The target was a carbohydrate-binding protein from Granulicella, possibly a single domain of it: MRKILLGPDSRKTNEAATDWIDLCEQTTAEISSEDHLHPLEDALRLGTEGGWRASTPGPQQIRLKFNSPQHIRRIRLEFTETQVSRSQEFALFVTTAREPRREILRQQWSFSPSGSTTELEDYKVDLPGVTVIDLELDPGRHDAGVFASLQALLIG

The starting binder was a nanobody, numbered here sequentially along its chain: EVQLVESGGGTVQPGGSLRLSCEVSGTNFRILNMGWDRQAPGKQRELVATINDAGGTYYADSVKGRFAISRDKDKNTVYLEMNNLKPEDTAVYYCDVFVEDPSSGVYHWSWGQGTQVTVSS

A model of the two together, with the target as the first chain:
């Protein structure tokens, strides 16, 4: 069994200059579905593998409600699809103490096994007083056996 | 730094129409999303409509079918066409943008001072 000793600086050598928020500790999550082998926590923790995967086809929602308002300075999203040719669209929404829910980012990426299999989005932001982050995902195809995925969502 | 200037507010009778404009000016900025919020006296600010860089739109349920958002990318201007106005649409309307500061690469909200819309008989 591999163990990682969690300290504030234990992962700093690979993620320079960013103090990522511990989303598992600092939020309550509401999700539309999850594969029990790919739970949401596997996308929210630094250094975990596998990510999150939906357990139902079609569009998905992930809502992170912060225990207290946060000042967000960075948002990083990673998506991986190696098995099927499909797109995935995401939209990221922010709610603050002062402002209602608002879309801030929307991107669509096309994956293919012989081409692009990974999407990385990494944004510097200045978002004070954030109380909720919403992520909406559309896997592009709604066939049985095609599911939305999220390799990582890191917020700092 | 960007500046947002709203215009087009005013007083109309129920059933009337108004067109709001918001011109975004400044130097060296990039805009990811534009929108309109409103705040009535004694109420919380609410999102009315947004338009993203790809032209995708969102509307609050209370205004769907009556309001239309659009943008002119060449003029960095967002519009809100408001039709079949009702007394409950009375509010200060704020335009806002999610915009990159090109010197730092940091995205942030910016919004205007607001324009009053009043619907009364």
């Amino acid at each position: 069994m591999r163990k990682i000793l969690l300290g504030p600086d234990s992962r700093k050598t690979n993620e320079a200059a960013t103090d990522w928020i511990d989303l598992c500790e600092q939020t309550t999550a509401e999700i539309s579905s999850e594969d029990h082998l790919h739970p949401l926590e596997d996308a929210l923790r630094l250094g975990t593998e596998g990510g999150w995967r939906a357990s139902t086809p079609g569009p998905q929602q992930i809502r992170l409600k912060f225990n207290s308002p946060q000042h967000i300075r960075r948002i990083r999203l990673e998506f991986t699809e190696t098995q099927v040719s499909r797109s995935q669209e995401f939209a990221l929404f922010v709610t603050t103490a002062r402002e209602p829910r608002r879309e801030i980012l929307r991107q669509q990426w096309s994956f293919s096994p012989s081409g692009s299999t990974t999407e990385l989005e990494d944004y510097k932001v200045d978002l004070p007083g954030v109380t909720v982050i919403d992520l909406e995902l559309d896997p592009g195809r709604h066939d049985a056996g095609v599911f939305a995925s999220l390799q990582a969502l890191l917020i700092g | 730094e960007v500046q947002l200037v709203e215009s087009g507010g005013g007083t109309v009778q129920p059933g009337g129409s108004l067109r709001l404009s918001c011109e975004v000016s400044g130097t060296n900025f990039r805009i990811l999303n534009m929108g309109w919020d409103r705040q009535a006296p004694g109420k919380q600010r609410e999102l009315v409509a947004t338009i993203n860089d790809a032209g995708g739109t969102y509307y609050a349920d209370s205004v769907k079918g009556r309001f239309a958002i659009s943008r002119d990318k060449d003029k960095n201007t967002v519009y809100l066409e408001m039709n079949n106005l009702k007394p409950e649409d009375t509010a200060v309307y704020y335009c806002d943008v999610f915009v990159e500061d090109p010197s730092s690469g940091v995205y942030h909200w910016s919004w205007g001072q607001g324009t009053q819309v009043t619907v009364s008989s």

Every structure and every change in binding that follows came from prediction, and none from measurement.

The first step made two swaps in the binder, Phe98→Val and Val106→Thr, and the modeled complex suggested that they loosened binding. In CDR3, Phe98 had rested against the target's Ile104 and Leu127; the smaller valine kept Ile104 and met Arg102, but no longer reached Leu127. Thr106 lost touch with the target's Asp126. Elsewhere, hydrogen bonds to the target's Glu103 and a salt bridge to its Arg102 disappeared, although binder Asn33 gained bonds to Arg102. Neither swap could be blamed alone, and the starting design stayed.

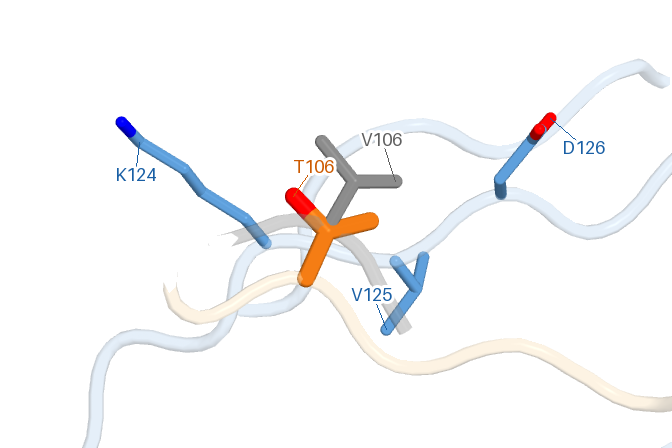
Val106→Thr beside the target's Lys124, Val125 and Asp126, with the old side chain gray, the new one orange and target residues blue. These views use one predicted model apiece and draw its polar contacts as dashes; the text goes by what most predictions agree on, which may be fewer bonds.

Introduced into the binder, Val106→Phe and Trp109→Gly gave a predicted affinity that was severely compromised. Val106 had lain along target residues Lys124 to Asp126, and Trp109 against the target's Arg102 and Ile104. The variant could not be placed reliably, so its contacts were unknown. Removing a large ring plausibly left a hollow, though the added bulk at 106 may also have mattered.

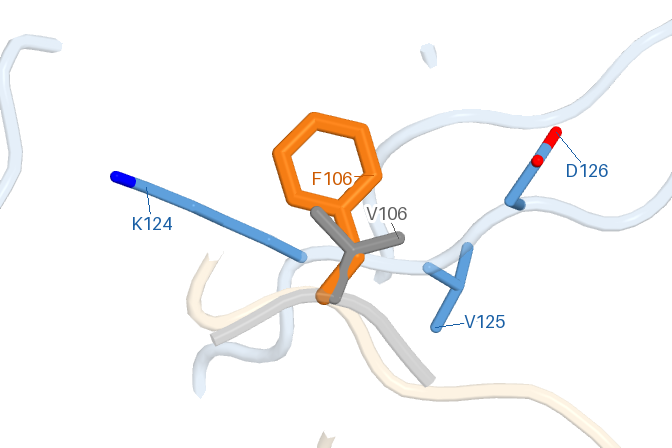
Val106→Phe with the target's Lys124, Val125 and Asp126.

Under Gly56→Arg and Val99→Ile, the computed affinity moved upward. Gly56, in CDR2, had made no lasting contact, whereas arginine formed a salt bridge with the target's Glu89 and lay against its Arg106, despite their shared positive charge. Position 99 had no steady partner before or after. The new reach from CDR2 was the more visible explanation, but the swaps were not separated. Both were carried forward in the best design so far.

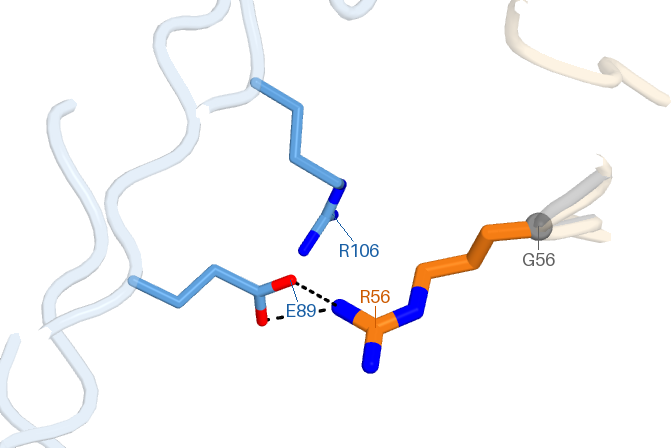
Gly56→Arg with the target's Glu89 and Arg106.

Carrying Arg30→Asn, the modeled complex appeared about as stable as the best design so far. Neither side chain at this CDR1 position held on to the target, which probably explained why losing a charge mattered so little. Arg30 stayed.

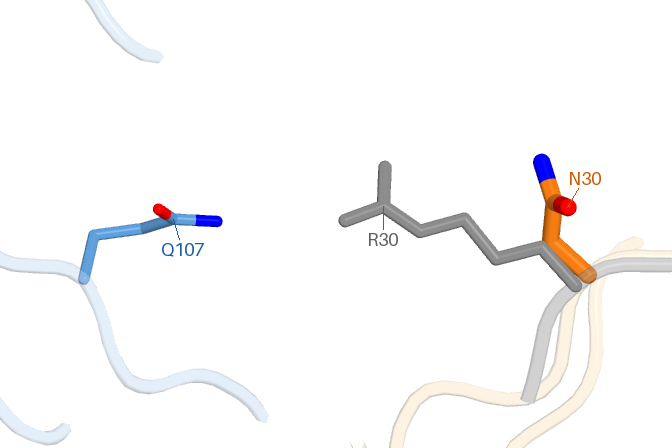
Arg30→Asn with the target's Gln107.

After Thr50→Lys, Asn52→Tyr and Tyr107→Phe, predicted binding was reduced. In CDR2, Lys50 brought a positive charge near the target's Arg102, and Tyr52 replaced a hydrogen bond to the target's Glu103 with simple packing. Phe107 preserved tyrosine's contacts, including the backbone hydrogen bonds to the target's Lys124 and Asp126, though binder Ser104 lost its own bond to Lys124. Repulsion and lost hydrogen bonds were both reasonable suspects, and the swaps were dropped.

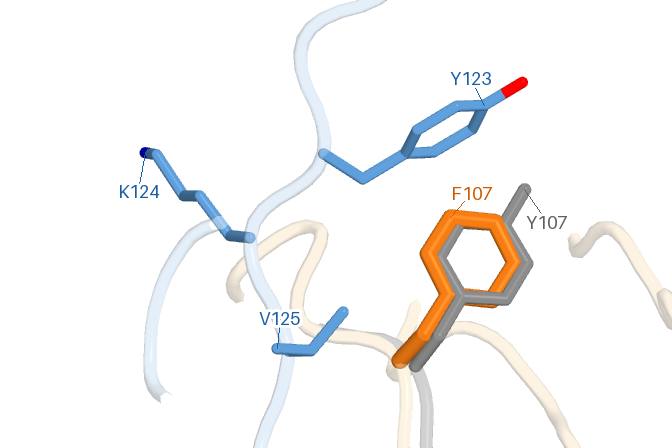
Tyr107→Phe with the target's Tyr123, Lys124 and Val125.

The next step was Arg56→Lys. Relative to the best design so far, the expected affinity was neither appreciably raised nor lowered. Lysine still leaned on the target's Arg106 but gave up the salt bridge to Glu89, while binder Phe98 picked up the target's Val125. That suggested the bridge was dispensable. Arg56 was retained.

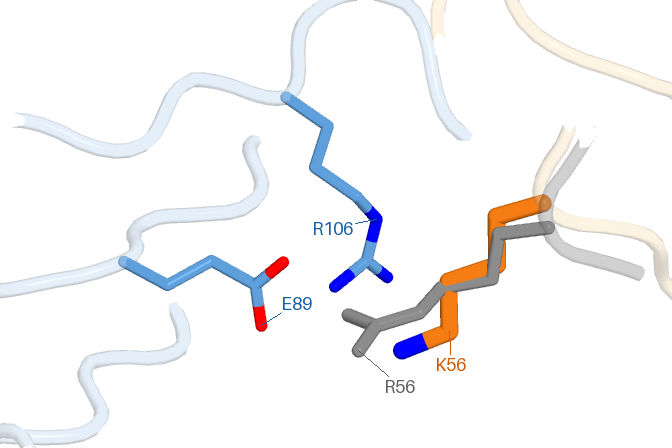
Arg56→Lys with the target's Glu89 and Arg106.

The modeled complex suggested that Arg56→Leu, Phe98→Tyr and Trp109→Met together loosened binding greatly. No dependable arrangement of the two proteins emerged. The original rings at 98 and 109 had both touched the target's Ile104, so changing them at once may have disturbed a shared nonpolar patch, but the loss of Arg56 could have contributed too.

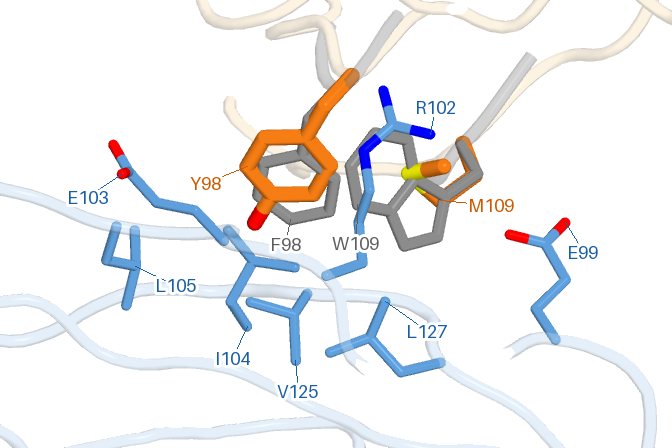
Phe98→Tyr and Trp109→Met among target residues including Arg102, Ile104 and Leu127.

Introduced alone, Leu32→Asp left the predicted affinity badly compromised. This CDR1 position only grazed the target's Ile104 and Leu105, before and after. Farther away, binder Ser104 lost its backbone hydrogen bond to the target's Lys124, and binder Tyr107 came off the target's Tyr123. The slight direct contact hardly explained so large an effect; a charge beside nonpolar residues may have been costly, or leucine may have helped support CDR3.

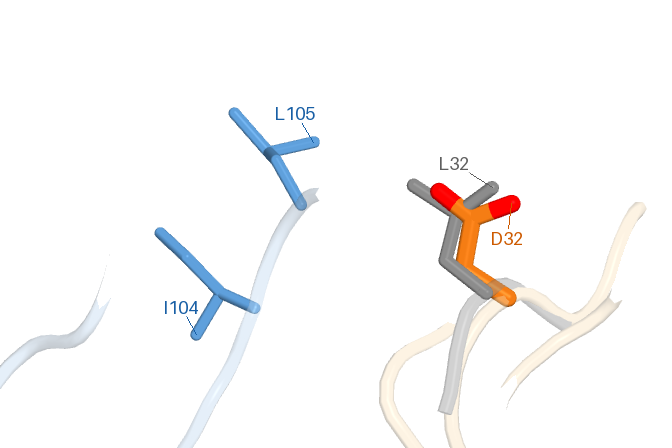
Leu32→Asp with the target's Ile104 and Leu105.

Under Trp109→Phe, the computed affinity moved upward. Tryptophan had touched the target's Arg102 and Ile104; phenylalanine kept both and also reached Val94, Glu99 and Leu127. The smaller ring apparently settled more fully into this largely nonpolar patch. Binder Asn33, Thr50 and Asp96 gained contacts with the target's Arg102, while the salt bridges from binder Asp37 and Arg56 were lost. Here the credit belonged to a single swap, and Phe109 joined the best design so far.

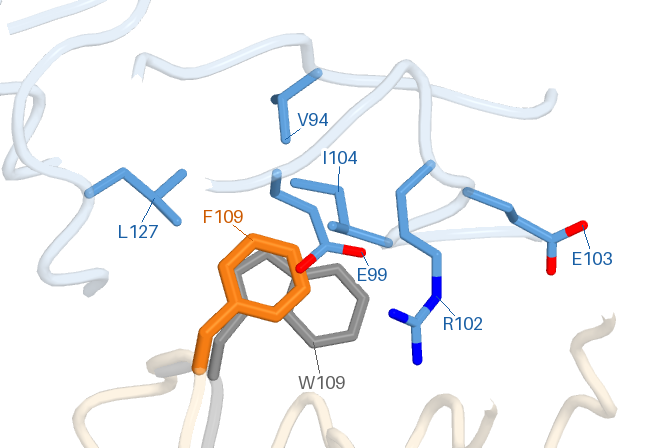
Trp109→Phe among target residues including Val94, Glu99, Arg102, Ile104 and Leu127.

Carrying Glu100→Leu, Val106→Thr and His108→Tyr, the modeled complex appeared more stable than the best design so far. The local contacts did little to explain it: position 100 had no steady partner, 108 still only brushed the target's Asp126, and Thr106 kept the target's Val125 and Asp126 while leaving Lys124. However, binder Phe98 and Tyr107 both gained the target's Leu105, and Tyr107 also gained Val125, even as some contacts with Arg102 faded. CDR3 may have seated better as a whole. All three swaps were carried forward.

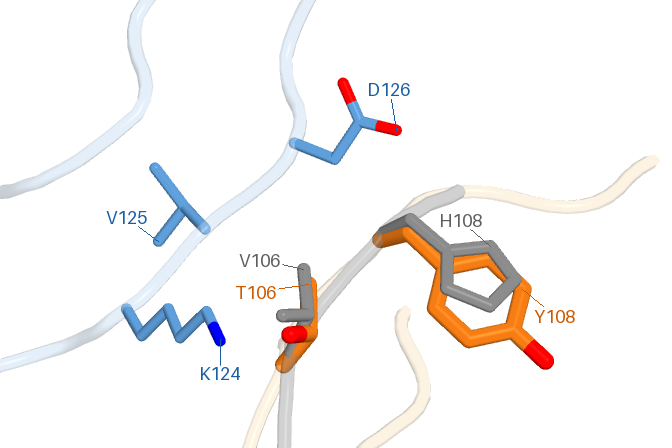
Val106→Thr and His108→Tyr with the target's Lys124, Val125 and Asp126.

Binding after Asn33→Thr, Ser104→Gly and Tyr107→Phe was predicted to be reduced. Thr33, in CDR1, kept a hydrogen bond to the target's Arg102 and touched its Ile104, but lacked asparagine's bond to the Glu103 backbone. Phe107 held its backbone pairing yet lost the target's Val125, and binder Phe98 slipped off the target's Leu105. Binder position 104 remained marginal. Several small losses may have added up, and none of these swaps was kept.

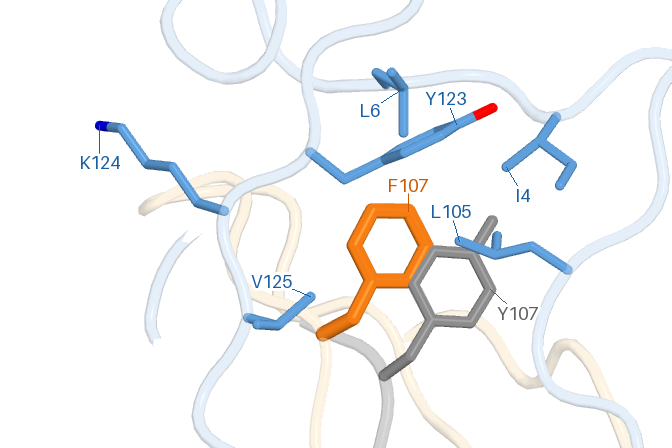
Tyr107→Phe among target residues including Leu105, Tyr123, Lys124 and Val125.

Then came Ser104→Thr in the binder. Against the best design so far, the expected affinity was essentially level. Both side chains merely skimmed the target's Lys124, so an extra methyl group presumably had little to act on. Serine stayed.

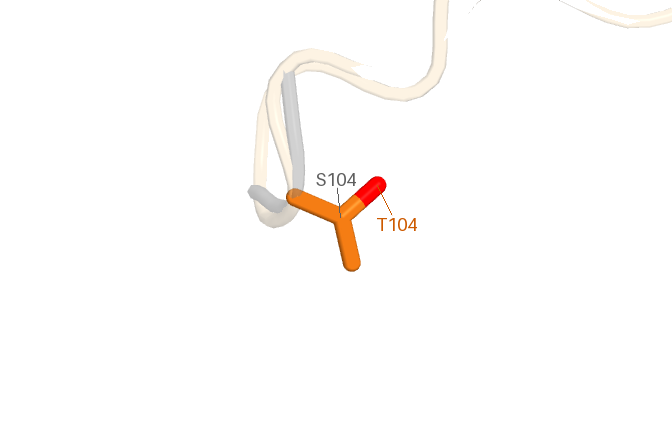
Ser104→Thr, with no target residue near enough to be drawn.

The model suggested that Met34→Tyr, Thr106→Gln and Phe109→Trp loosened binding sharply. The binder shifted on the target, and the restored tryptophan touched only the target's Arg102, giving up Val94, Glu99, Ile104 and Leu127. Gln106 added the target's Lys124, but Tyr34 made no steady contact and binder Asn33 lost its bond to Arg102. This fitted the earlier preference for phenylalanine at 109, although either companion swap could have helped drive the shift.

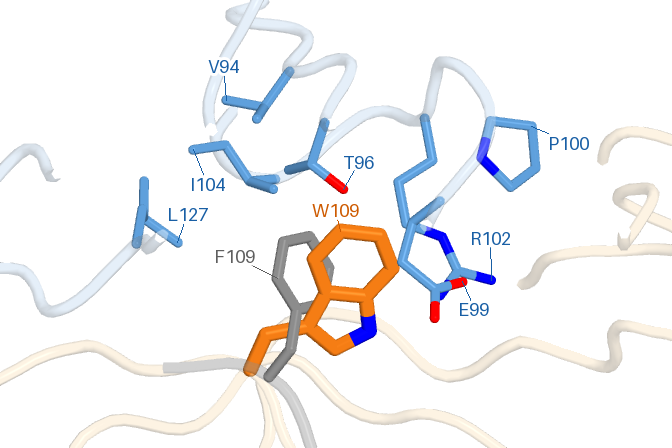
Phe109→Trp among target residues including Val94, Arg102, Ile104 and Leu127.

Introduced together, Asp96→Tyr and Phe109→Glu gave a computed affinity that was compromised. Asp96, in CDR3, had formed a salt bridge with the target's Arg102; tyrosine only lay against it, and binder Asp37 took up a bridge instead. Of phenylalanine's target partners, Glu109 kept just Leu127. A carboxylate seemed poorly suited to that greasy patch, though its cost could not be separated from the change at 96.

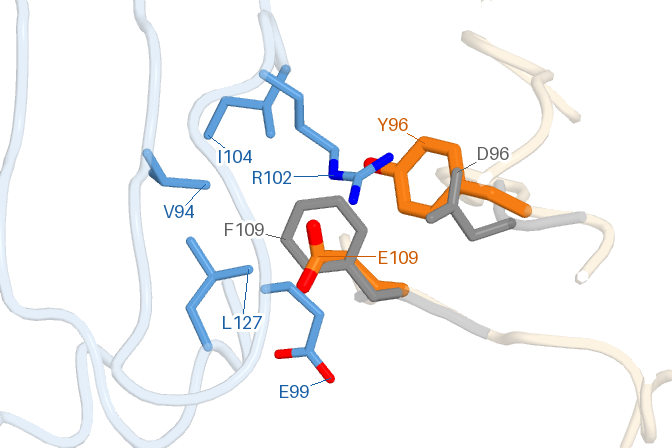
Phe109→Glu and Asp96→Tyr with the target's Val94, Glu99, Arg102, Ile104 and Leu127.

Under Phe98→Glu, the predicted affinity moved steeply downward. The ring had covered the target's Ile104, Leu105 and Leu127, and without it the binder had no trustworthy placement. Burying a charge against such side chains means stripping away its water with no partner to compensate. This lone swap argued for nonpolar packing at 98, and the earlier valine and tyrosine variants were at least consistent with a preference for phenylalanine.

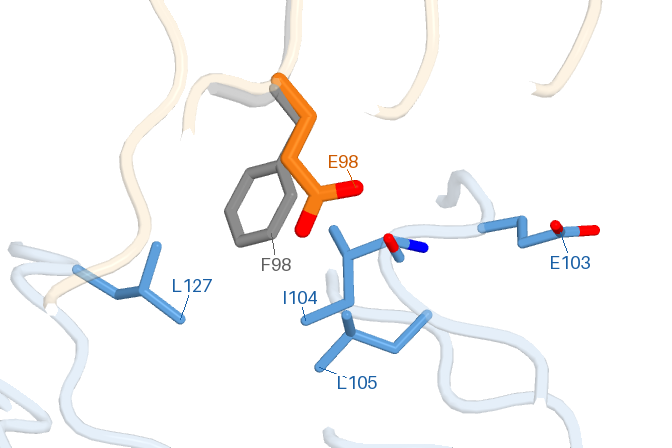
Phe98→Glu laid onto the earlier design's pose, with the target's Glu103, Ile104, Leu105 and Leu127.

Carrying Asn33→Gly, Tyr108→Gly and Phe109→Ser, the modeled complex appeared far less stable than the best design so far. Its geometry was too uncertain to yield contacts. The swaps removed the side chain that had bonded to the target's Arg102 and Glu103, a ring that brushed its Asp126, and the broadly packed ring at 109. Lost packing and more flexible loops were both plausible causes.

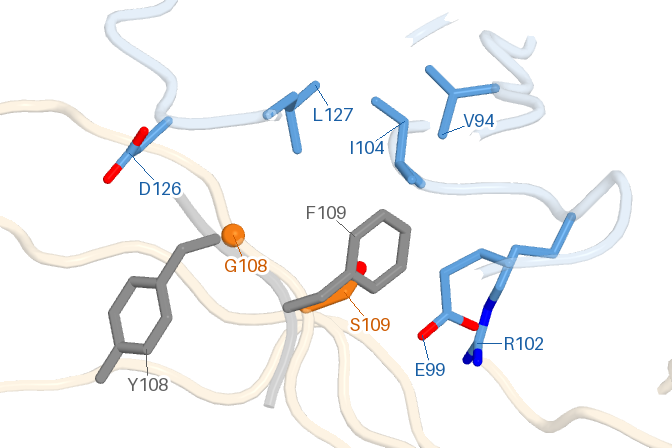
Phe109→Ser and Tyr108→Gly laid onto the earlier design's pose, with target residues including Val94, Arg102, Ile104, Asp126 and Leu127.

Another step paired Leu32→Met with Ser104→Lys. Relative to the best design so far, the expected affinity was neither noticeably raised nor lowered. Met32 lightly touched the target's Ile104 and Leu105, and binder Lys104 made a backbone hydrogen bond to the target's Lys124. Set beside the aspartate result, this suggested that position 32 tolerated another nonpolar residue much more readily than a negative charge. Neither swap was adopted.

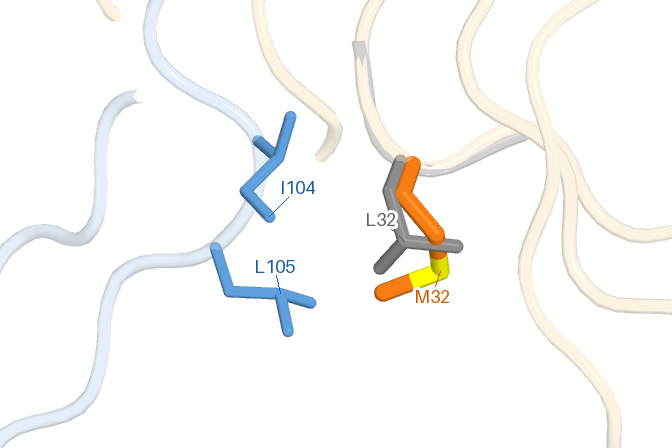
Leu32→Met with the target's Ile104 and Leu105.

The best design overall was therefore the one from the tenth step, carrying Gly56→Arg, Val99→Ile, Glu100→Leu, Val106→Thr, His108→Tyr and Trp109→Phe. It was predicted to bind far better than the starting nanobody, through a confidently modeled interface.

Its sequence was: EVQLVESGGGTVQPGGSLRLSCEVSGTNFRILNMGWDRQAPGKQRELVATINDAGRTYYADSVKGRFAISRDKDKNTVYLEMNNLKPEDTAVYYCDVFILDPSSGTYYFSWGQGTQVTVSS

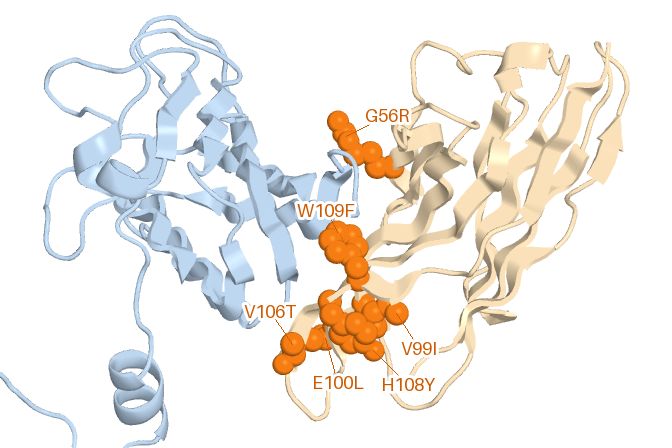
The whole final complex, with the target pale blue, the binder pale orange and the side chains that differ from the start as orange spheres.

What the predictions favored above all was well-fitted aromatic packing from CDR3 onto the target's Val94, Ile104, Leu105 and Leu127. Phenylalanine did best at both 98 and 109, and at 109 it outperformed the larger tryptophan. Beside them, binder Tyr107 paired its backbone with the target's Lys124 and Asp126 and laid its ring against Leu105, Tyr123 and Val125, although the value of its hydroxyl was never tested alone.

Around that core, the favored designs offered polar partners to the target's Arg102 and Glu103: an acid at binder position 96 and hydrogen-bonding asparagines at 33 and 52. A long side chain at 56, arginine or lysine, lay against the target's Arg106, while binder positions 30 and 104 allowed some variation. The predictions argued most clearly against a negative charge at 32 or 98. On the less direct evidence of combined swaps, they also argued against a small or charged residue at 109, and against a positive charge at 50, next to the target's Arg102.